The starting design was a 118-residue nanobody, modelled against a DUF4406 domain-containing protein from Murdochiella. All structures and binding effects described here were computed, not measured.

Target sequence: MTVFFEQKEKRKPAAYICAPYAGDVEKNKKVAIDFGKMAHEKGFLPIIPHLLFPYLDDVTDREEAMSMCLEVVERCDTLFVLSDVITSGMKREIDLAKKKEMPIFQFFRLGESVFTEDRLMQ

Starting nanobody sequence: QVQLVESGGGLVQAGGSLRLSCAASRSTGYIYIMGWYRQAPGKQRELVADITSDGITNYADSVKGRFTIARDNAKNTAYLQMNSLKPEDTAVYYCNAFVLGRRAKKLWGQGTQVTVSS

Residues are numbered sequentially along each chain, not by an antibody scheme. In the nanobody's CDR3, Phe98 sat on a largely nonpolar target patch of Pro13, Phe44, Thr78, Pro103 and Phe105. Binder Leu100, Ala104 and Lys106 covered parts of that patch, and Lys106 hydrogen-bonded to the backbone of target Ile104. In CDR1, Tyr30 lay against target Lys10, Tyr32 against target Pro13 and Gly43, and Ile33 against target Phe44. Framework Tyr37 hydrogen-bonded to target Glu117, and Asp54 in CDR2 formed a salt bridge with target Lys12.

Valine in place of Gly101 in CDR3 made predicted binding much weaker. The glycine had only grazed target Arg11, and the variant could not be placed reliably. The contacts did not explain the loss, though the loop may need a backbone shape that comes more easily to glycine.

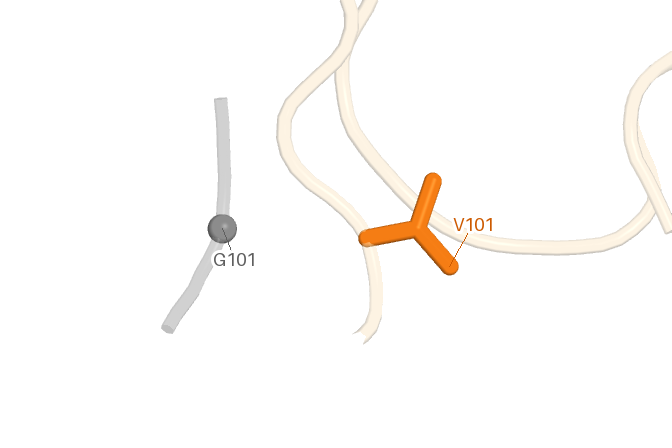
Valine (orange) in place of Gly101 (gray), laid onto the earlier pose, with no target residue (blue in the close-ups) near enough to draw. These views use one predicted model apiece and draw its polar contacts as dashes; the text follows the consensus of the predictions, so the two can differ.

With methionine in place of Ile33 in CDR1, the modelled interaction got stronger. Both side chains rested on target Phe44, and binder Asp50 gained a salt bridge with target Lys42. The flexible, unbranched methionine may have fitted the aromatic ring better and let the neighbouring strand settle. This became the best design so far.

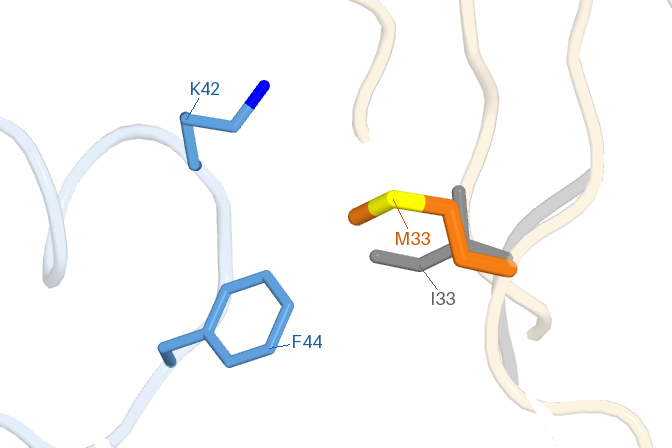
Methionine in place of Ile33, with target Lys42 and Phe44.

Aspartate in place of Ile56 in CDR2, together with valine in place of Phe98, was predicted to be strongly deleterious. Ile56 had only brushed target Glu41, Lys42 and Gly43, whereas Phe98 had covered the nonpolar patch. No dependable pose emerged. Valine may have been too short for the patch, but the two changes were not separated.

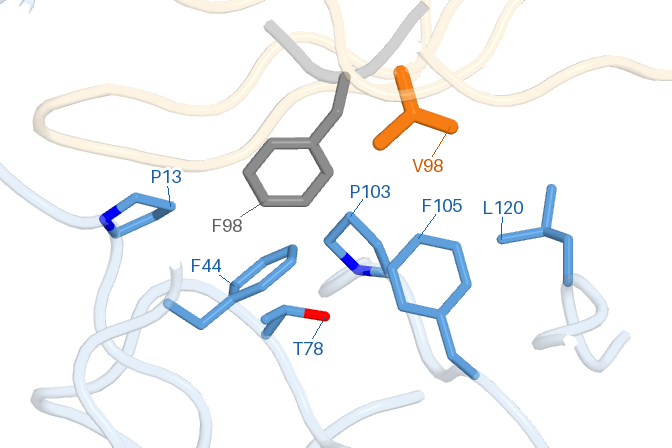
Valine in place of Phe98, with target Pro13, Phe44, Thr78, Pro103 and Phe105.

Tyrosine in place of Lys105 and phenylalanine in place of Lys106, both in CDR3, left predicted binding about the same. Binder position 105 hardly reached target Pro103 with either side chain. Phe106 lost the hydrogen bond to target Ile104 but stayed on target Pro103 and Phe105 and added Leu120, so extra nonpolar contact may have offset the loss. Neither change was kept.

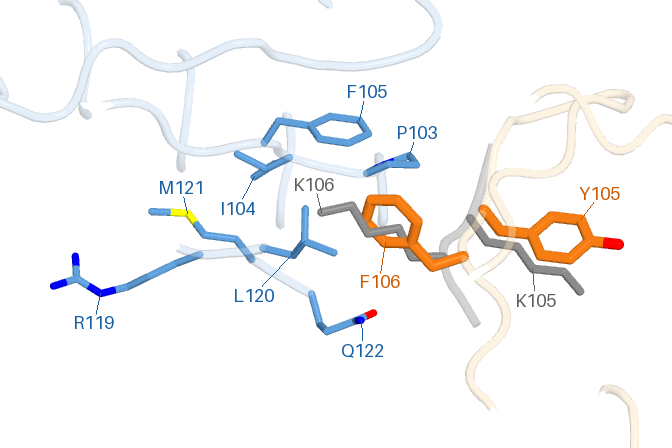
Tyrosine in place of Lys105 and phenylalanine in place of Lys106, with target Pro103, Ile104, Phe105 and Leu120.

When CDR2 carried tryptophan in place of Thr52 and glutamine in place of Asp54, the modelled interaction got much weaker. In the best design so far, Thr52 had skimmed target Lys42 and Asp54 had no lasting partner. Trp52 now lay against target Lys42, Phe44, Phe80 and Phe105, and Gln54 against target Lys42 and Gly43, but the nanobody shifted. Its Met33 moved from target Phe44 to Phe105, and its Tyr32 left target Gly43 for the backbone of Arg11. The new contacts apparently did not repay the displacement of CDR1.

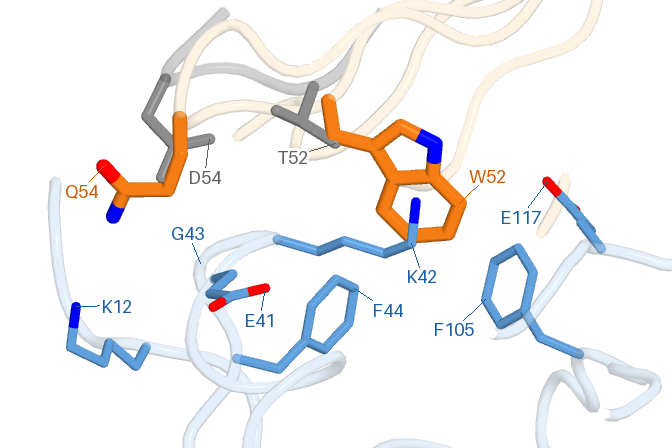
Tryptophan in place of Thr52 and glutamine in place of Asp54, with the old binder laid onto the new pose beside target Lys42, Gly43, Phe44 and Phe105.

Predicted binding was far weaker with phenylalanine in place of Leu100 and leucine in place of Ala104. Leu100 had lain on target Arg11, Pro13 and Asp77, and Ala104 on target Asp77 and Pro103. The variant had no trustworthy pose; enlarging both residues may have crowded CDR3 against this surface.

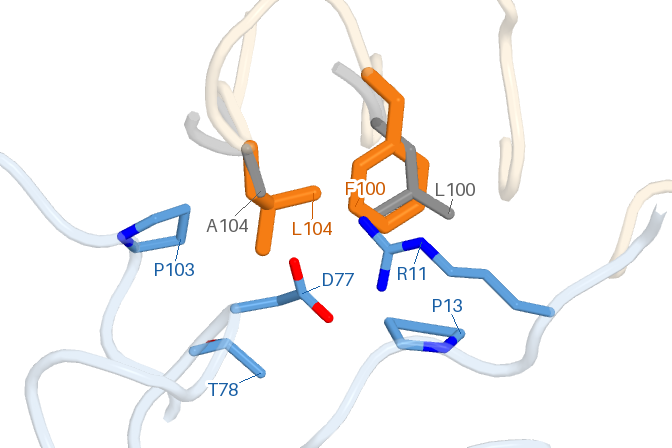
Phenylalanine in place of Leu100 and leucine in place of Ala104, laid onto the earlier pose, with target Arg11, Pro13, Asp77 and Pro103.

Leucine in place of Ile56 with serine in place of Ala104 was predicted to be neutral. Binder position 56 remained at the fringe of the interface. Ser104 kept the contact with target Pro103 and hydrogen-bonded to target Asp77, a bond that may only have repaid the cost of taking its hydroxyl out of water. The pair was not carried forward.

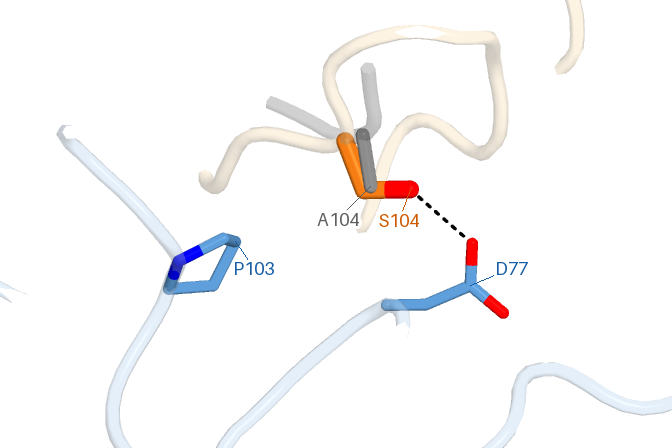
Serine in place of Ala104, with target Asp77 and Pro103.

Alanine in place of Lys106 weakened the modelled interaction. The lysine had stretched over target Pro103 and Phe105 and bonded to the backbone of target Ile104, while alanine touched only target Leu120. Since phenylalanine had been tolerated without that bond, the lost packing was the likelier cause.

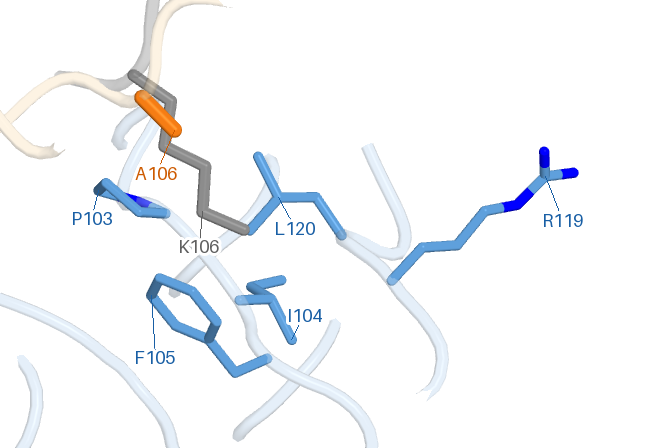
Alanine in place of Lys106, with target Pro103, Ile104, Phe105 and Leu120.

A design with tryptophan in place of Ile56 and isoleucine in place of Phe98 had much weaker predicted binding. Its position on the target was uncertain, so no new contacts could be read. Isoleucine, like valine, branches next to the backbone and may have fitted poorly on the patch that Phe98 had covered, although the bulky tryptophan could also have been responsible.

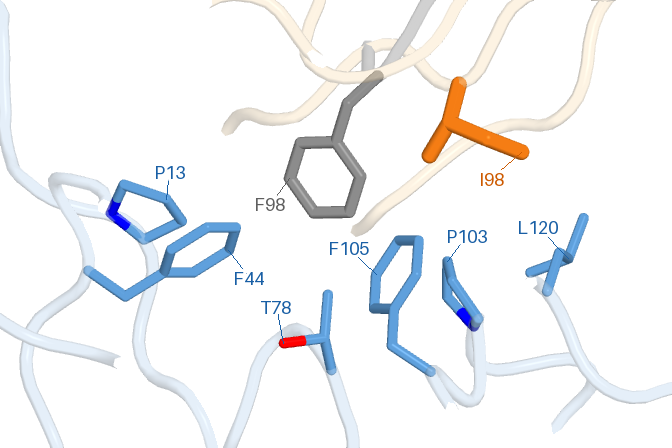
Isoleucine in place of Phe98, with target Pro13, Phe44, Thr78, Pro103 and Phe105.

Serine in place of Asn58 in CDR2 and leucine in place of Phe98 were together predicted to be beneficial. Asn58 had scarcely met target Lys42, but Ser58 hydrogen-bonded to it, and binder Ile56 now leaned on the same lysine. Leu98 held target Phe44, Thr78, Pro103 and Phe105 while giving up Pro13, and binder Leu100 lost contact with target Asp77. The gain could have come from the closer hold on the lysine, the fit of leucine, or both. Both changes joined Met33 in the best design so far.

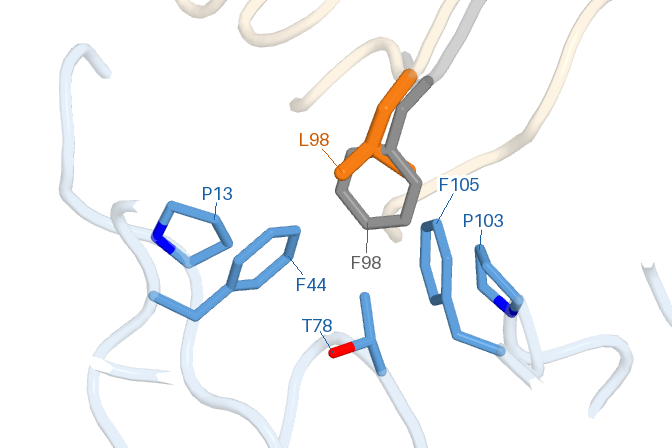
Leucine in place of Phe98, with target Pro13, Phe44, Thr78, Pro103 and Phe105.

Glutamine in place of Tyr32, combined with tryptophan in place of Lys106, made the modelled interaction far weaker. Each original residue had supplied both packing and a hydrogen bond to the target backbone, at Gly43 and Ile104 respectively. With no reliable pose for the variant, the loss could not be assigned to either change.

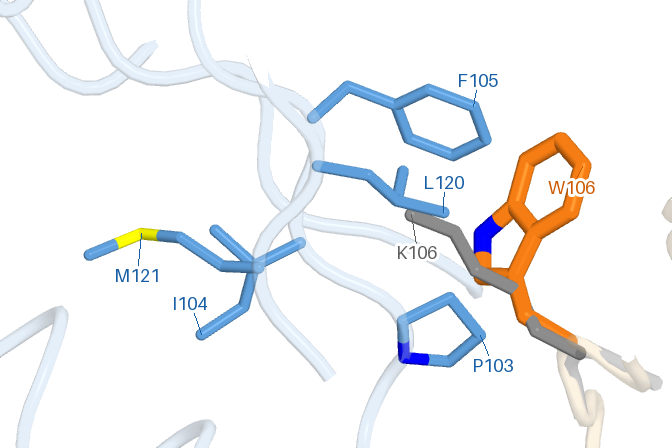
Tryptophan in place of Lys106, laid onto the earlier pose, with target Pro103, Ile104 and Phe105.

With arginine in place of Lys106, predicted binding was essentially unchanged. Arginine preserved the lysine's contacts and added a salt bridge with target Asp118, while binder Tyr37 switched from target Glu117 to Asp118. A charge pair near solvent often adds little, which may have applied here. Lysine was retained.

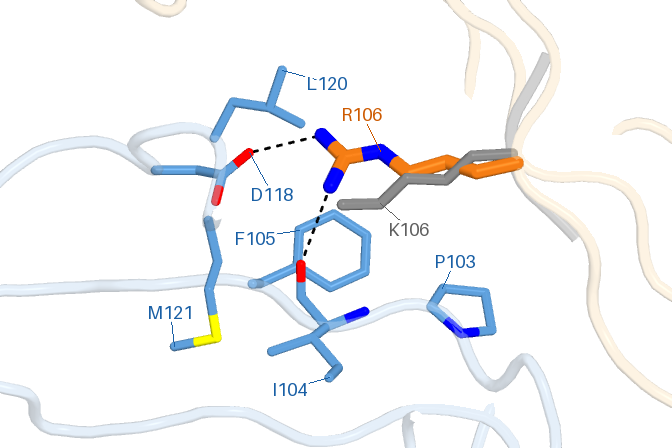
Arginine in place of Lys106, with target Pro103, Ile104, Phe105 and Asp118.

Tryptophan in place of Tyr32 was predicted to be deleterious. The larger ring still covered target Pro13 and Gly43 and reached Lys12, but the hydrogen bond to the target backbone at Gly43 disappeared. Target Arg11 also lost its contact with binder Leu100 and its hydrogen bond to the backbone of binder Gly101. Added surface seemed a poor exchange for these interactions.

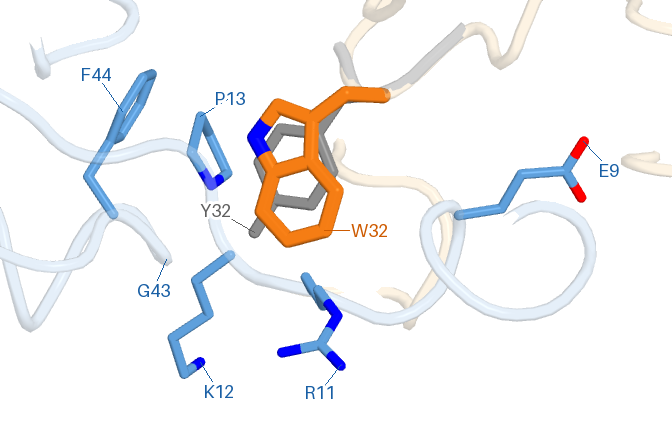
Tryptophan in place of Tyr32, with target Arg11, Lys12, Pro13 and Gly43.

Phenylalanine in place of Leu100, this time alone, gave weaker predicted binding. The ring kept the leucine's contacts with target Arg11 and Pro13 and added Lys12 and Asp77, yet the bond between binder Gly101 and target Arg11 was lost. The extra bulk may have nudged the loop out of position.

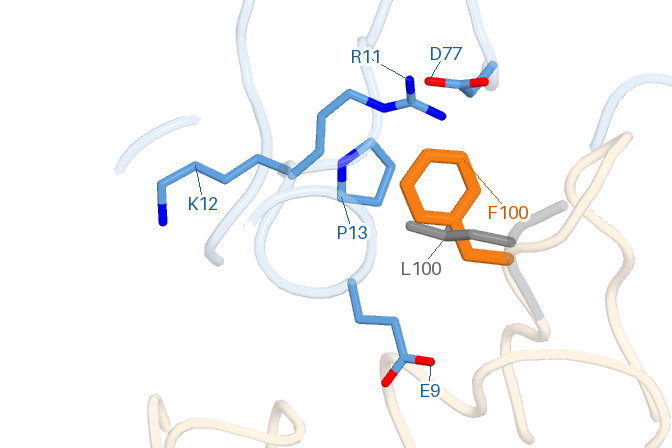
Phenylalanine in place of Leu100, with target Arg11, Lys12, Pro13 and Asp77.

With arginine in place of Leu98, the modelled interaction got much weaker. Leucine had been seated among target Phe44, Thr78, Pro103 and Phe105, and the variant found no convincing pose. Burying a positive charge on that mostly nonpolar surface was probably too costly.

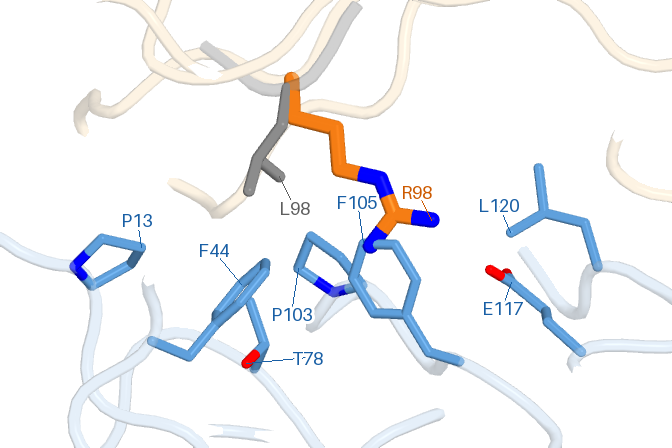
Arginine in place of Leu98, laid onto the earlier pose, with target Phe44, Thr78, Pro103 and Phe105.

Isoleucine in place of Leu100 and lysine in place of Arg103 in CDR3 were predicted to be neutral as a pair. Ile100 rested on target Arg11 and Pro13 as leucine had. Arg103 had formed a salt bridge with target Glu101, whereas Lys103 merely brushed target Lys100, suggesting that the bridge was dispensable in this design. Neither change was kept.

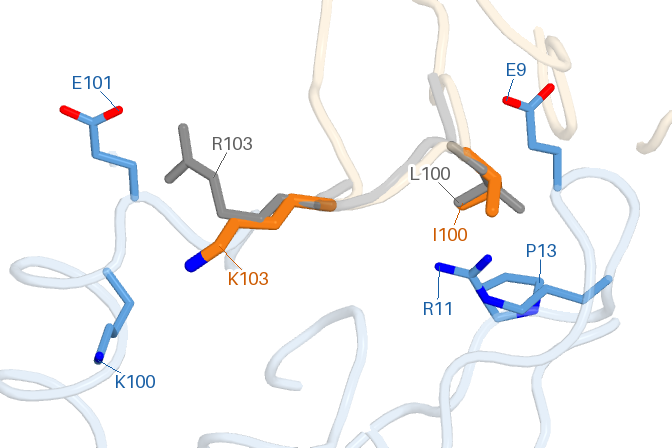
Isoleucine in place of Leu100 and lysine in place of Arg103, with target Arg11, Pro13, Lys100 and Glu101.

Isoleucine in place of Met33, along with glycine in place of Ala104, sharply weakened predicted binding. Met33 had contacted target Phe44, and Ala104 target Asp77 and Pro103; the variant could not be positioned with confidence. Isoleucine had supported a pose in the starting design, so glycine may have added to the damage by removing a methyl group and loosening CDR3.

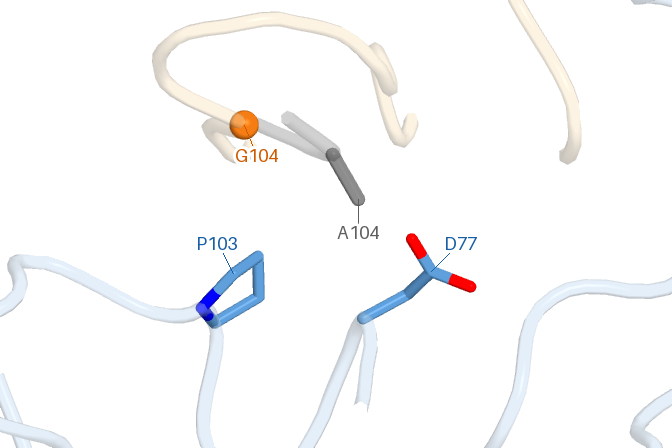
Glycine in place of Ala104, with target Asp77 and Pro103.

Tyrosine in place of Arg103 was predicted to be highly deleterious. It removed the charge that had paired with target Glu101 and left no dependable pose. Lysine had been tolerated without that bridge, so the cause may instead have been the loss of positive charge in general or a poor fit of the ring.

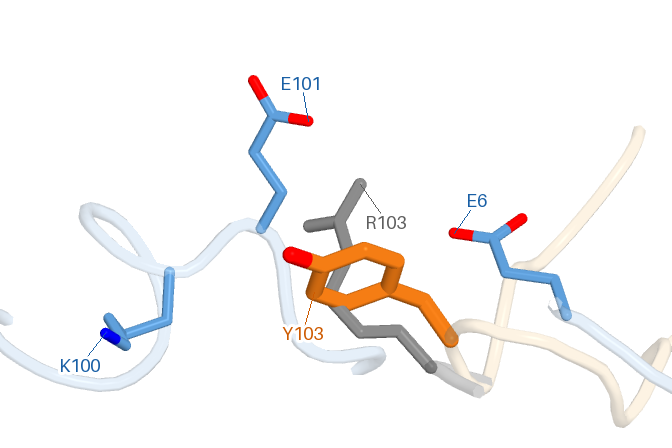
Tyrosine in place of Arg103, laid onto the earlier pose, with target Glu6, Lys100 and Glu101.

With phenylalanine in place of both Tyr32 and Gly101, the modelled interaction got weaker. Phe32 lay on target Pro13, Gly43 and Phe44 without the tyrosine's hydrogen bond, and Phe101 lost the backbone bond to target Arg11. New contacts elsewhere, including a salt bridge from binder Asp54 to target Lys10, apparently did not compensate. Either change could have contributed, and neither was kept.

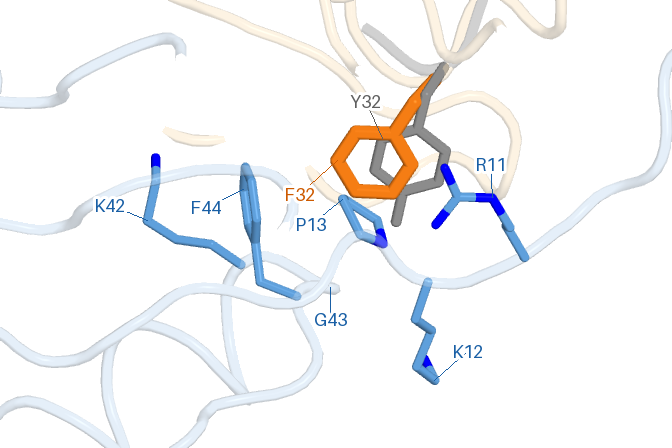
Phenylalanine in place of Tyr32, with target Arg11, Pro13, Gly43 and Phe44.

The best design overall carried methionine in place of Ile33, serine in place of Asn58 and leucine in place of Phe98. Its predicted binding was much stronger than that of the starting design, and its interface was modelled with confidence.

Final nanobody sequence: QVQLVESGGGLVQAGGSLRLSCAASRSTGYIYMMGWYRQAPGKQRELVADITSDGITSYADSVKGRFTIARDNAKNTAYLQMNSLKPEDTAVYYCNALVLGRRAKKLWGQGTQVTVSS

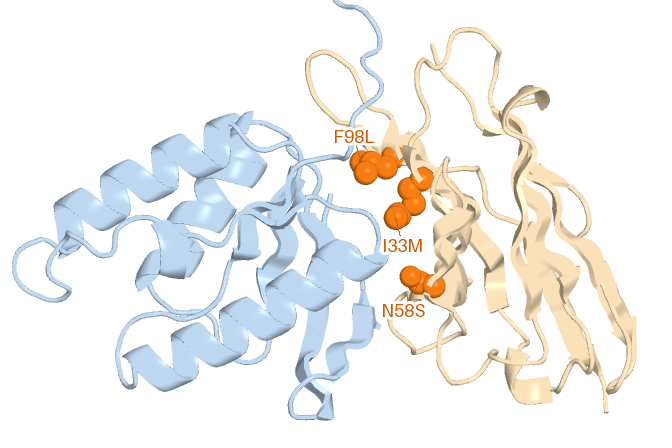
The whole final complex, with the target pale blue, the binder pale orange and the side chains that differ from the start as orange spheres.

The predictions favored a binder that covered the target's Phe44, Thr78, Pro103 and Phe105 with well-fitted nonpolar side chains: leucine at binder position 98, where phenylalanine also supported a pose, and methionine at 33. Binder position 106 needed enough length to lie across target Pro103 and Phe105, which lysine, arginine and phenylalanine all provided. Around this core, the predictions favored tyrosine at 32 for the backbone of target Gly43, leucine or isoleucine at 100 followed by glycine at 101 for target Arg11, a positive residue at 103, and alanine or serine at 104. Binder Asp50, Ile56 and Ser58 together held target Lys42.

The predictions argued against arginine at binder position 98, tryptophan at 32, phenylalanine at 100, valine at 101, tyrosine at 103 and alanine at 106. Valine or isoleucine at 98, tryptophan at 52, and glycine or leucine at 104 were also suspect, though seen only in paired changes. Larger side chains that touched more of the target were disfavored when existing hydrogen bonds to target Gly43 or Arg11 were lost along the way.